Scientist: The target is a nickel transporter from Rhodobacterales, possibly a single domain of it: MIDWTRVAELRSEIGEDDFAEVIVLFLEEADEVIARLRLGDRTRLAHDLHFLKGSALNIGLSGLAQLCHEGERACTSGQAPLVDLDNLLACHDQSRIQFCAGLATQERQIRNSAKASSPVMSR

The starting nanobody, numbered sequentially along its chain, is: EVQLVESGGGQVETGGSLRLSCQASGSTFDDLWFAWFRQRPGKEREFVATIAGFGGRTTYGSSVKGRFTISRDNAKSTVYLQMNSLKPEDTAVYYCYALEGLGSSWGQGTQVTVSS

Computed backbone of the complex, before any changes:
């Protein structure tokens, strides 16, 4: 569902101070496409799936990216009506919840480590 | 894989302006996220600005917010960084960066020098 190795790579490249804002941009981009698809708008389906795939890959939403890839191929082969949007939307919704929860946990851990004056000994 | 070539660097006085360009080739430009990073002398590379592939949304590093503007021209396959109100601390090599799904591409960098 989530490629946390990819998330860590992106966080390292962007830097801690700016990572959250960049992630918000990726999520907002995905949300706009998802909103159109949720309304049943299939008029730009191949284009929408292509953009959504790119956004998902960039931030490690690997499950969503796979469904977008499969849907894009279906559109290219003349099988656009067979794209299962309900499954894609459910995958997006589940992925977004897991991703945001994981990021919030990581941000708390980073802030707590930065505030620590002494390491915690486990002996 | 996308190839990136930066240009527009140079020397400018404090308070001046420069516009950097990044020409992209080798992949579908409209789908790519682009960013600018910079590396100041003796420092690690740091984030400057990014622009989304869809919708053109932007965000900026706190040290440049309000002074720098990232933009893109999809017809020319080019990303820009307009740098206004330049300060000596903006002196750095500026790198264009493109995010290609599971990979990333970097330009060669262009030097910006801001004199007192």
């Amino acid at each position: 569902m989530i490629d946390w190795t990819r998330v860590a790579e992106l966080r390292s490249e962007i830097g801690e101070d700016d990572f959250a804002e960049v992630i918000v941009l990726f999520l907002e981009e995905a949300d706009e496409v998802i909103a159109r698809l949720r309304l049943g708008d299939r008029t730009r389906l191949a284009h929408d799936l292509h953009f959504l795939k790119g956004s998902a890959l960039n931030i490690g939403l690997s499950g969503l990216a796979q469904l977008c890839h499969e849907g894009e191929r279906a559109c290219t082969s003349g099988q656009a009506p067979l794209v299962d949007l309900d499954n894609l939307l459910a995958c997006h919704d589940q992925s977004r919840i897991q991703f945001c929860a994981g990021l919030a946990t990581q941000e708390r851990q980073i802030r707590n480590s930065a505030k620590a004056s002494s390491p915690v000994m486990s002996r | 894989e996308v190839q990136l070539v930066e240009s527009g660097g140079g020397q400018v006085e404090t308070g001046g302006s420069l516009r950097l360009s990044c020409q992209a080739s080798g992949s579908t430009f409209d789908d790519l996220w682009f960013a600018w990073f910079r590396q100041r002398p003796g420092k690690e590379r740091e984030f400057v600005a990014t622009i989304a592939g869809f919708g053109g949304r932007t965000t900026y590093g706190s040290s440049v917010k309000g002074r720098f503007t990232i933009s893109r021209d999809n017809a020319k396959s080019t990303v820009y960084l307009q740098m206004n109100s330049l300060k000596p601390e903006d002196t750095a090599v500026y790198y264009c960066y493109a995010l290609e799904g599971l990979g990333s591409s970097w330009g060669q960098g262009t030097q910006v020098t801001v004199s007192s």

All structures and binding outcomes here are computed predictions, not measurements.

What happens with T58S and E100H in the nanobody?

Colleague: This mutant comes out ahead in the prediction and becomes the incumbent, the design that further mutations build on. In CDR2, Ser58 only grazes target Leu25, as threonine does. In CDR3, Glu100 has no steady partner, while His100 brushes target Asn58. Binder Phe54 also gains contact with target His47. Removing a negative charge may suit this acidic target, but the contacts offer no clear explanation.

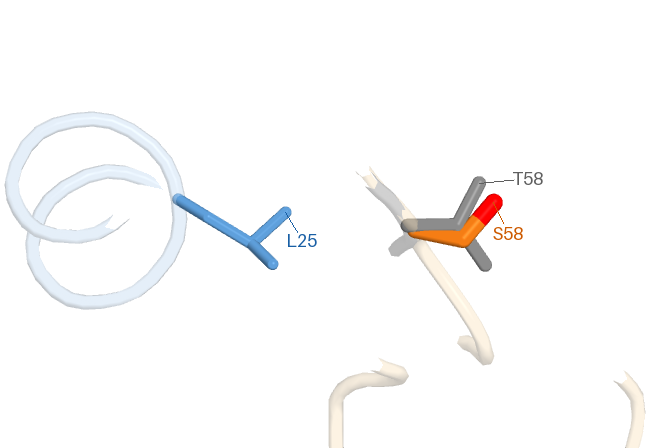
T58S beside target Leu25, with the old side chain gray, the new one orange and target residues blue. Only one of the repeated predictions is pictured each time, with dashes for its possible hydrogen bonds; the text counts only contacts that most of the models share.

Scientist: How about W33Q with F54Y?

Colleague: The prediction puts it far behind, so the incumbent stays. Trp33 in CDR1 lies against target Leu25, Phe26 and Glu29, and Phe54 in CDR2 against target His47 and Phe51. The mutant cannot be placed reliably on the target. Both mutations add polarity at a largely hydrophobic patch, which may be the cost, though their effects can't be separated.

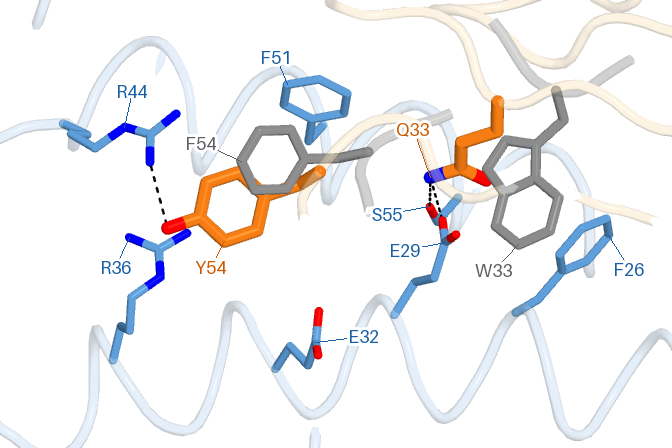
W33Q and F54Y, with target residues including Phe26, Glu29 and Phe51.

Scientist: And A52M with L99M?

Colleague: That pair comes out ahead, and both are kept. In CDR2, Ala52 touches only target Glu29, whereas Met52 also reaches Leu25 and Phe26. In CDR3, Met99 keeps leucine's contacts with target Phe26 and Asn58 and adds Leu10. Long, flexible, nonpolar side chains plausibly cover more of the hydrophobic surface around Phe26.

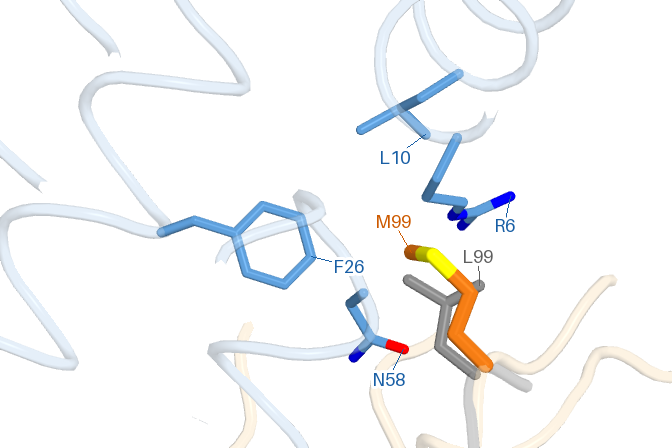
L99M among target Arg6, Leu10, Phe26 and Asn58.

Scientist: What do R57Y and G101A do?

Colleague: They fall far behind and are dropped. Arg57 in CDR2 forms salt bridges with target Glu28 and Glu32. Tyrosine lies along target Leu25, Glu29 and Glu32 and hydrogen-bonds to the last, but has no charge to offer. In CDR3, Ala101 touches target Leu57 but lacks glycine's backbone hydrogen bond to target Asn58. Either polar loss could matter.

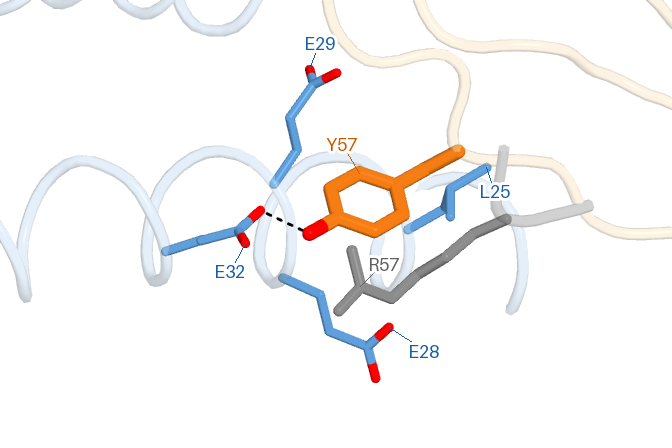
R57Y with target Leu25, Glu28, Glu29 and Glu32.

Scientist: Where does W33V with F54L land?

Colleague: Ahead in the prediction, making it the new incumbent. Binder Trp33 spans target Phe26, Glu29, Phe51, Gly54, Ser55 and Asn58, with a hydrogen bond to Glu29; valine retains just Phe26. Binder Leu54 gives up target His47 but still meets Phe51 and Glu29, keeping the backbone hydrogen bond to the latter. Lost contacts don't explain a gain. Perhaps smaller nonpolar side chains fit more comfortably alongside the two methionines.

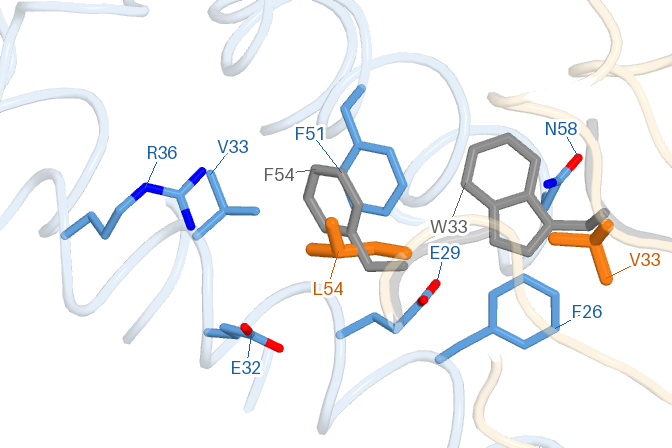
F54L and W33V, with target residues including Phe26, Glu29, Phe51 and Asn58.

Scientist: What about S58I and M99V?

Colleague: This mutant ends up far behind, with no dependable binding geometry, and is discarded. Binder Ser58 hardly reaches target Leu25, but Met99 rests on target Leu10, Phe26 and Asn58. A short, branched valine may fail to span that surface, although the isoleucine could share the blame.

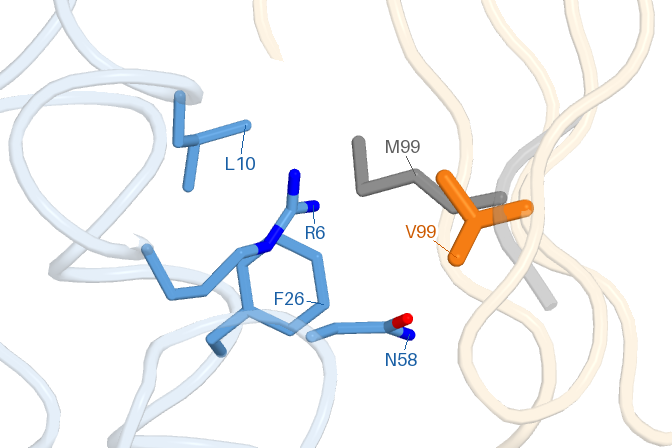
M99V laid onto the earlier design's pose, with target Arg6, Leu10, Phe26 and Asn58.

Scientist: And D31E together with S58H?

Colleague: The prediction has it about level, so the incumbent holds. Asp31 in CDR1 skims target His47 and His50, and the longer glutamate presses against His50 and hydrogen-bonds to it. Binder His58 remains at the fringe of target Leu25. The extra bond brings no evident benefit, possibly because water competes for the same groups.

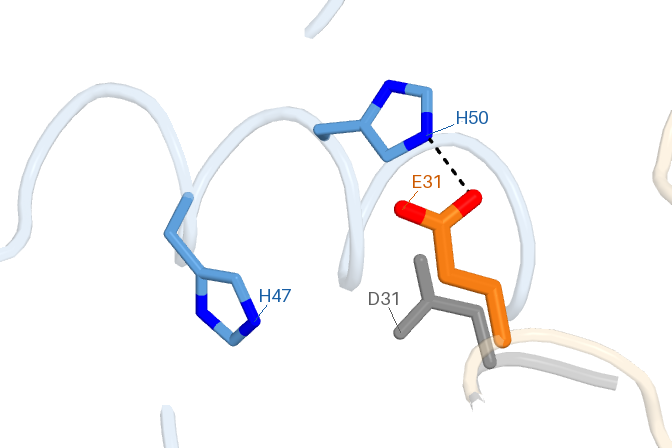
D31E near target His47 and His50.

Scientist: How does V33Q with S58T fare?

Colleague: It comes out behind, and neither is kept. Binder Gln33 stays on target Phe26 and adds hydrogen bonds to Glu29 and Asn58, while position 58 remains marginal. Elsewhere, binder Thr59 loses its packing against target Glu21, and binder Met99 against target Leu10. Accommodating the glutamine may shift the interface at a cost its new bonds don't repay.

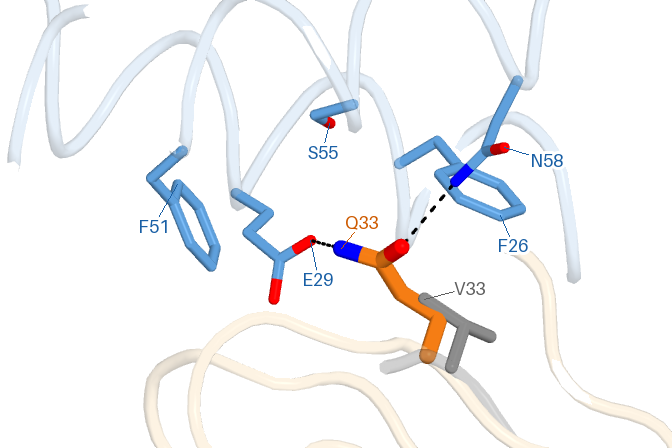
V33Q with target Phe26, Glu29, Phe51, Ser55 and Asn58.

Scientist: What of H100E and S104R, both in CDR3?

Colleague: They roughly tie with the incumbent, which stays. Binder residue 100 only brushes target Asn58 either way. Ser104 grazes target Glu13, whereas arginine lies against target Arg6, bringing two positive charges together. Binder Tyr97 also loses its packing against Glu13. The added contact may offset those drawbacks, and the tie suggests histidine isn't essential at 100.

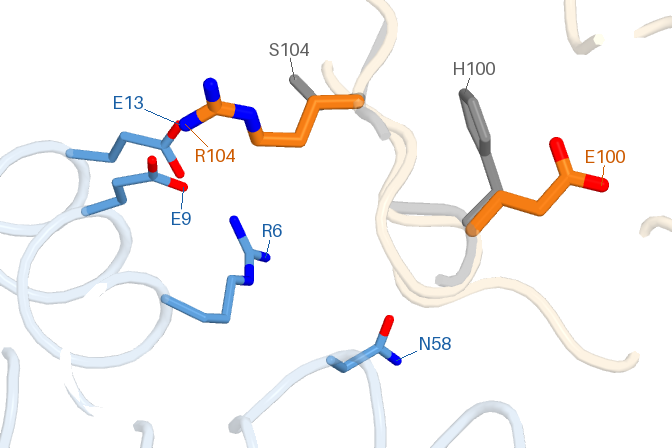
S104R and H100E with target Arg6, Glu9, Glu13 and Asn58.

Scientist: And T50S on its own?

Colleague: It drops far behind in the prediction, so threonine stays. Thr50 in CDR2 sits against target Val22, which serine scarcely reaches, and binder Arg57 also stops packing against target Glu28. The side chains differ by just a methyl group, which probably fills a small hydrophobic gap and helps seat the loop.

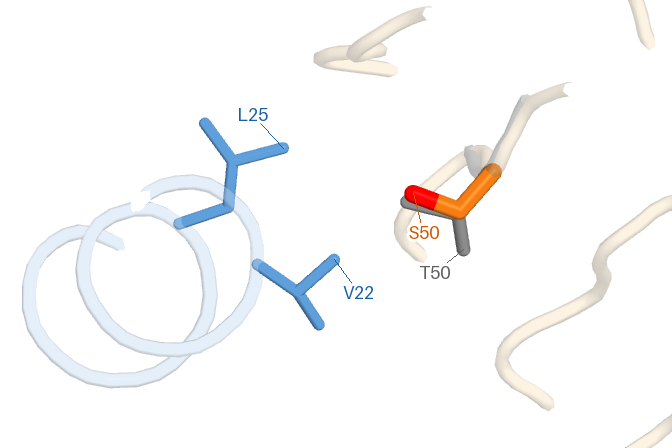
T50S beside target Val22 and Leu25.

Scientist: What comes of T59V with L102R?

Colleague: That mutant trails the incumbent and is set aside. In CDR2, valine preserves threonine's packing against target Glu21, Val22 and Leu25, but has no hydroxyl for the hydrogen bond to Glu21. In CDR3, Leu102 touches target Leu57, while arginine finds no lasting partner. Binder Asp31 gains a hydrogen bond to target His50, apparently too little to compensate.

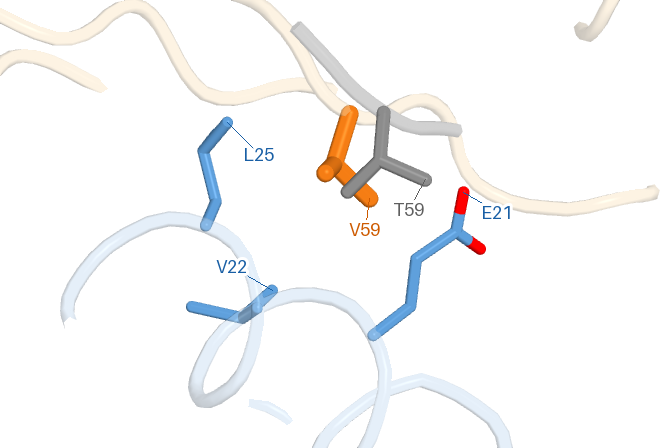
T59V with target Glu21, Val22 and Leu25.

Scientist: How about S58Y and H100Q?

Colleague: The pair comes out behind, leaving the incumbent unchanged. Before and after, binder position 58 just skims target Leu25, and position 100 just skims target Asn58. The contacts don't account for this result.

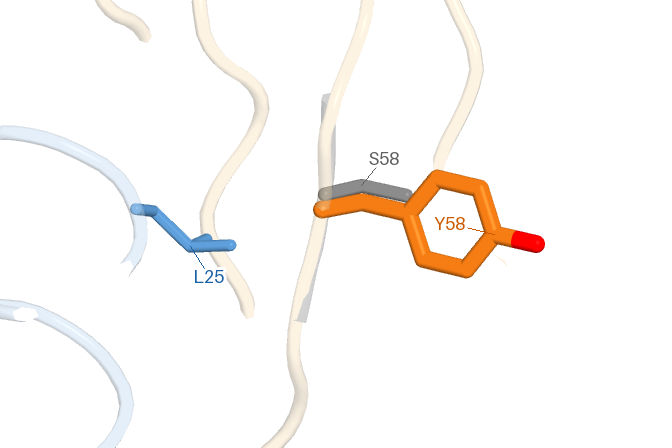
S58Y next to target Leu25.

Scientist: What does the prediction make of M52A with L54W?

Colleague: It comes out far behind, without a trustworthy placement, and is rejected. Alanine is too short to match binder Met52 across target Leu25, Phe26 and Glu29. Tryptophan may also crowd the spot where binder Leu54 meets target Glu29 and Phe51. The starting design does dock with Ala52, but there its Trp33 covers the same target residues, so alanine may be harder to afford alongside binder Val33.

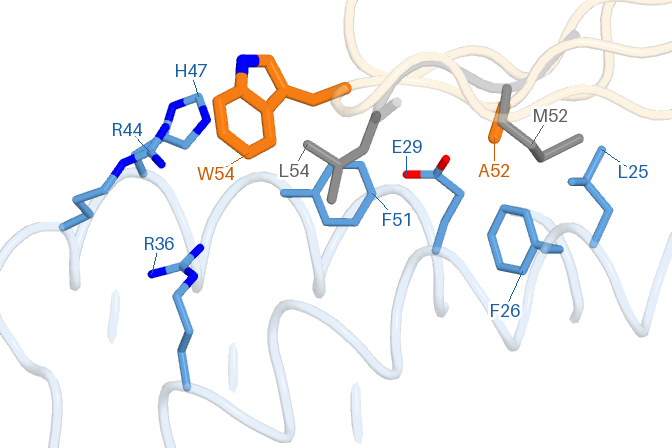
L54W and M52A, with target residues including Leu25, Phe26, Glu29 and Phe51.

Scientist: And G101F alone?

Colleague: It falls behind, so glycine is retained. Phenylalanine settles against target Leu57, but the backbone hydrogen bond to target Asn58 disappears, and binder Leu102 loses its own contact with Leu57. Alanine at 101 loses the same bond, suggesting that it depends on a close approach or backbone shape that glycine allows.

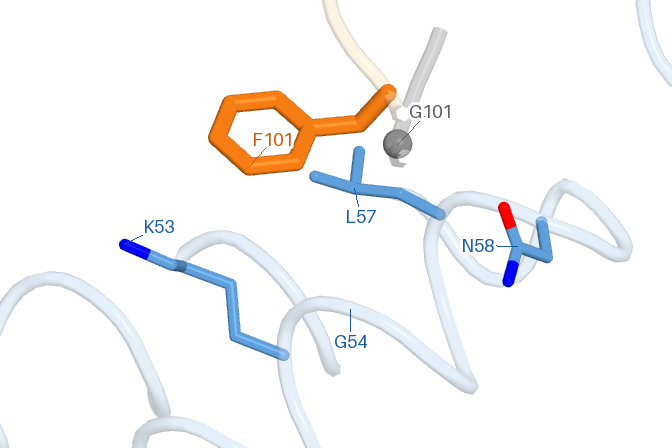
G101F with target Lys53, Gly54, Leu57 and Asn58.

Scientist: What about M99D with G101H?

Colleague: The prediction leaves it far behind, with no convincing docked arrangement, and neither carries forward. Aspartate would put a charge where binder Met99 meets target Leu10 and Phe26, and histidine risks the bond from binder Gly101 to target Asn58. Burying an unpaired charge is generally costly, but either mutation could be responsible.

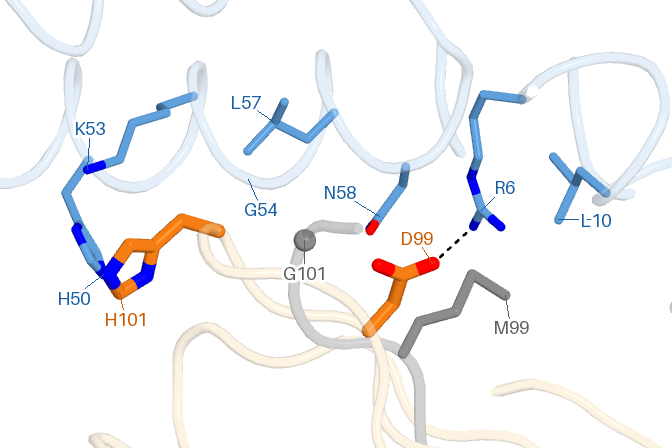
M99D and G101H, with target residues including Leu10, Leu57 and Asn58.

Scientist: How does G55L do?

Colleague: It comes out ahead and takes over as the incumbent. Gly55 in CDR2 has no stable contact, whereas leucine lies across target Glu28, Glu29 and Glu32, and its backbone hydrogen-bonds to Glu29. Glutamate has a nonpolar stem beneath its charged tip, which may be why leucine suits this acidic stretch. Binder Arg57 gives up its packing against Glu28 and its salt bridge to Glu32, seemingly an affordable trade.

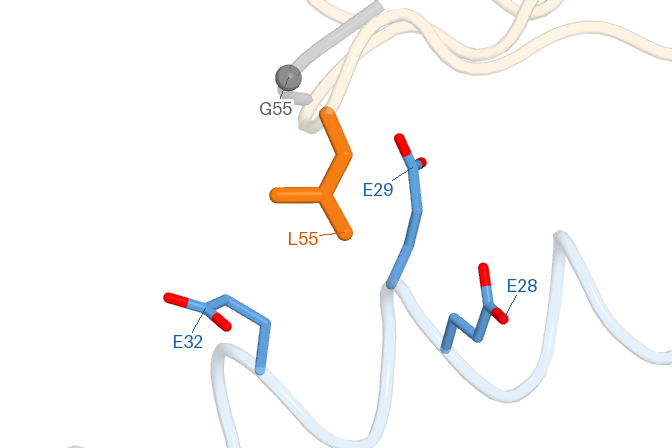
G55L with target Glu28, Glu29 and Glu32.

Scientist: And M99L with L102G?

Colleague: It runs about even, so the incumbent remains. Binder Leu99 keeps target Asn58 but not methionine's contacts with Leu10 and Phe26, and Gly102 hardly reaches target Leu57. The contacts don't explain why so little changes, but leucine seems tolerable at 99, and the side chain at 102 looks dispensable in this pairing.

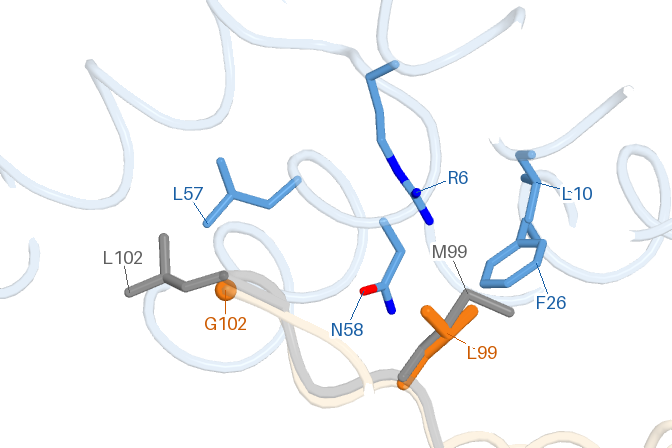
M99L and L102G with target Arg6, Leu10, Phe26, Leu57 and Asn58.

Scientist: What happens with M52S?

Colleague: Serine comes out far behind in the prediction, and methionine stays. Binder Ser52 still touches target Glu29 and gains a hydrogen bond to it, but loses Leu25 and Phe26. With no other mutation involved, this suggests that covering those hydrophobic residues is worth much more than the added bond.

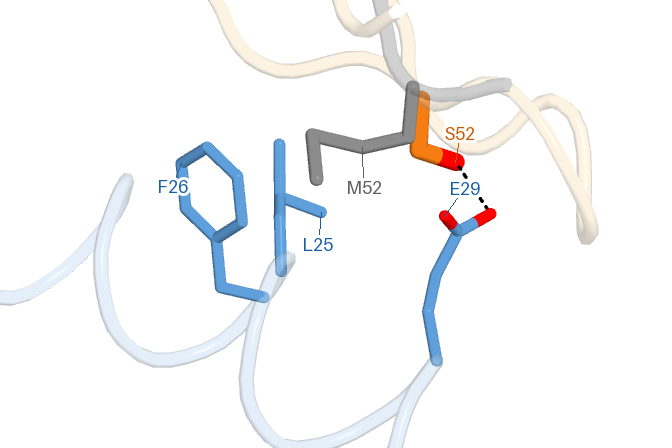
M52S with target Leu25, Phe26 and Glu29.

Scientist: Which design is best overall?

Colleague: The one carrying W33V, A52M, F54L, G55L, T58S, L99M and E100H. It comes out far ahead of the start, and its interface is predicted with confidence. Its sequence is: EVQLVESGGGQVETGGSLRLSCQASGSTFDDLVFAWFRQRPGKEREFVATIMGLLGRSTYGSSVKGRFTISRDNAKSTVYLQMNSLKPEDTAVYYCYAMHGLGSSWGQGTQVTVSS

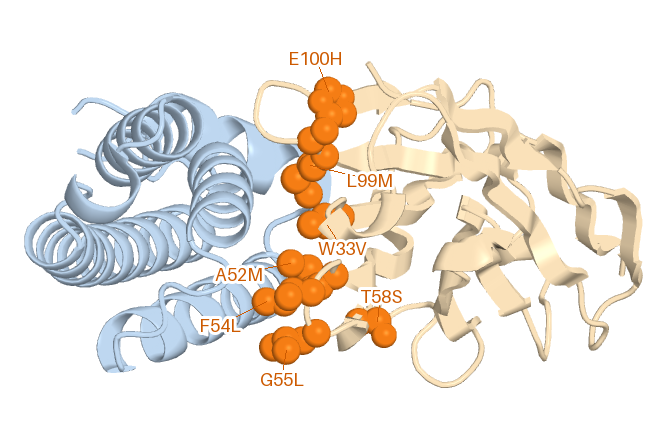
The whole final complex, with the target pale blue, the binder pale orange and side chains that differ from the start as orange spheres.

Scientist: So what does this target want from a binder?

Colleague: The predictions favor nonpolar coverage of its helices, led by CDR2. That means a long side chain like Met52 over target Leu25 and Phe26, Thr50 against target Val22, and Leu55 along the target's glutamate stems; single mutations support each. Paired mutations favor modest hydrophobic residues at binder positions 33 and 54, facing target Phe26 and Phe51, and methionine or leucine at 99. From the framework, Phe37 meets target Glu13, and Phe47 meets target Ile14, Asp18 and Val22.

Around that core, the favored design answers the target's acids with positive charges and hydrogen-bond donors: binder Arg57 pairs with target Glu28, binder Lys65 and Thr59 with target Glu21, and binder Tyr97 with target Glu13. The binder's backbone bonds to target Glu29 from positions 54 and 55, and to target Asn58 from Gly101.

The predictions argue against trimming binder positions 50 or 52 and against adding a side chain at 101. Less directly, they discourage glutamine at 33, valine or aspartate at 99, and removing the charge at 57 or the hydroxyl at 59. Where a new side-chain hydrogen bond comes at the expense of hydrophobic packing, they favor keeping the packing.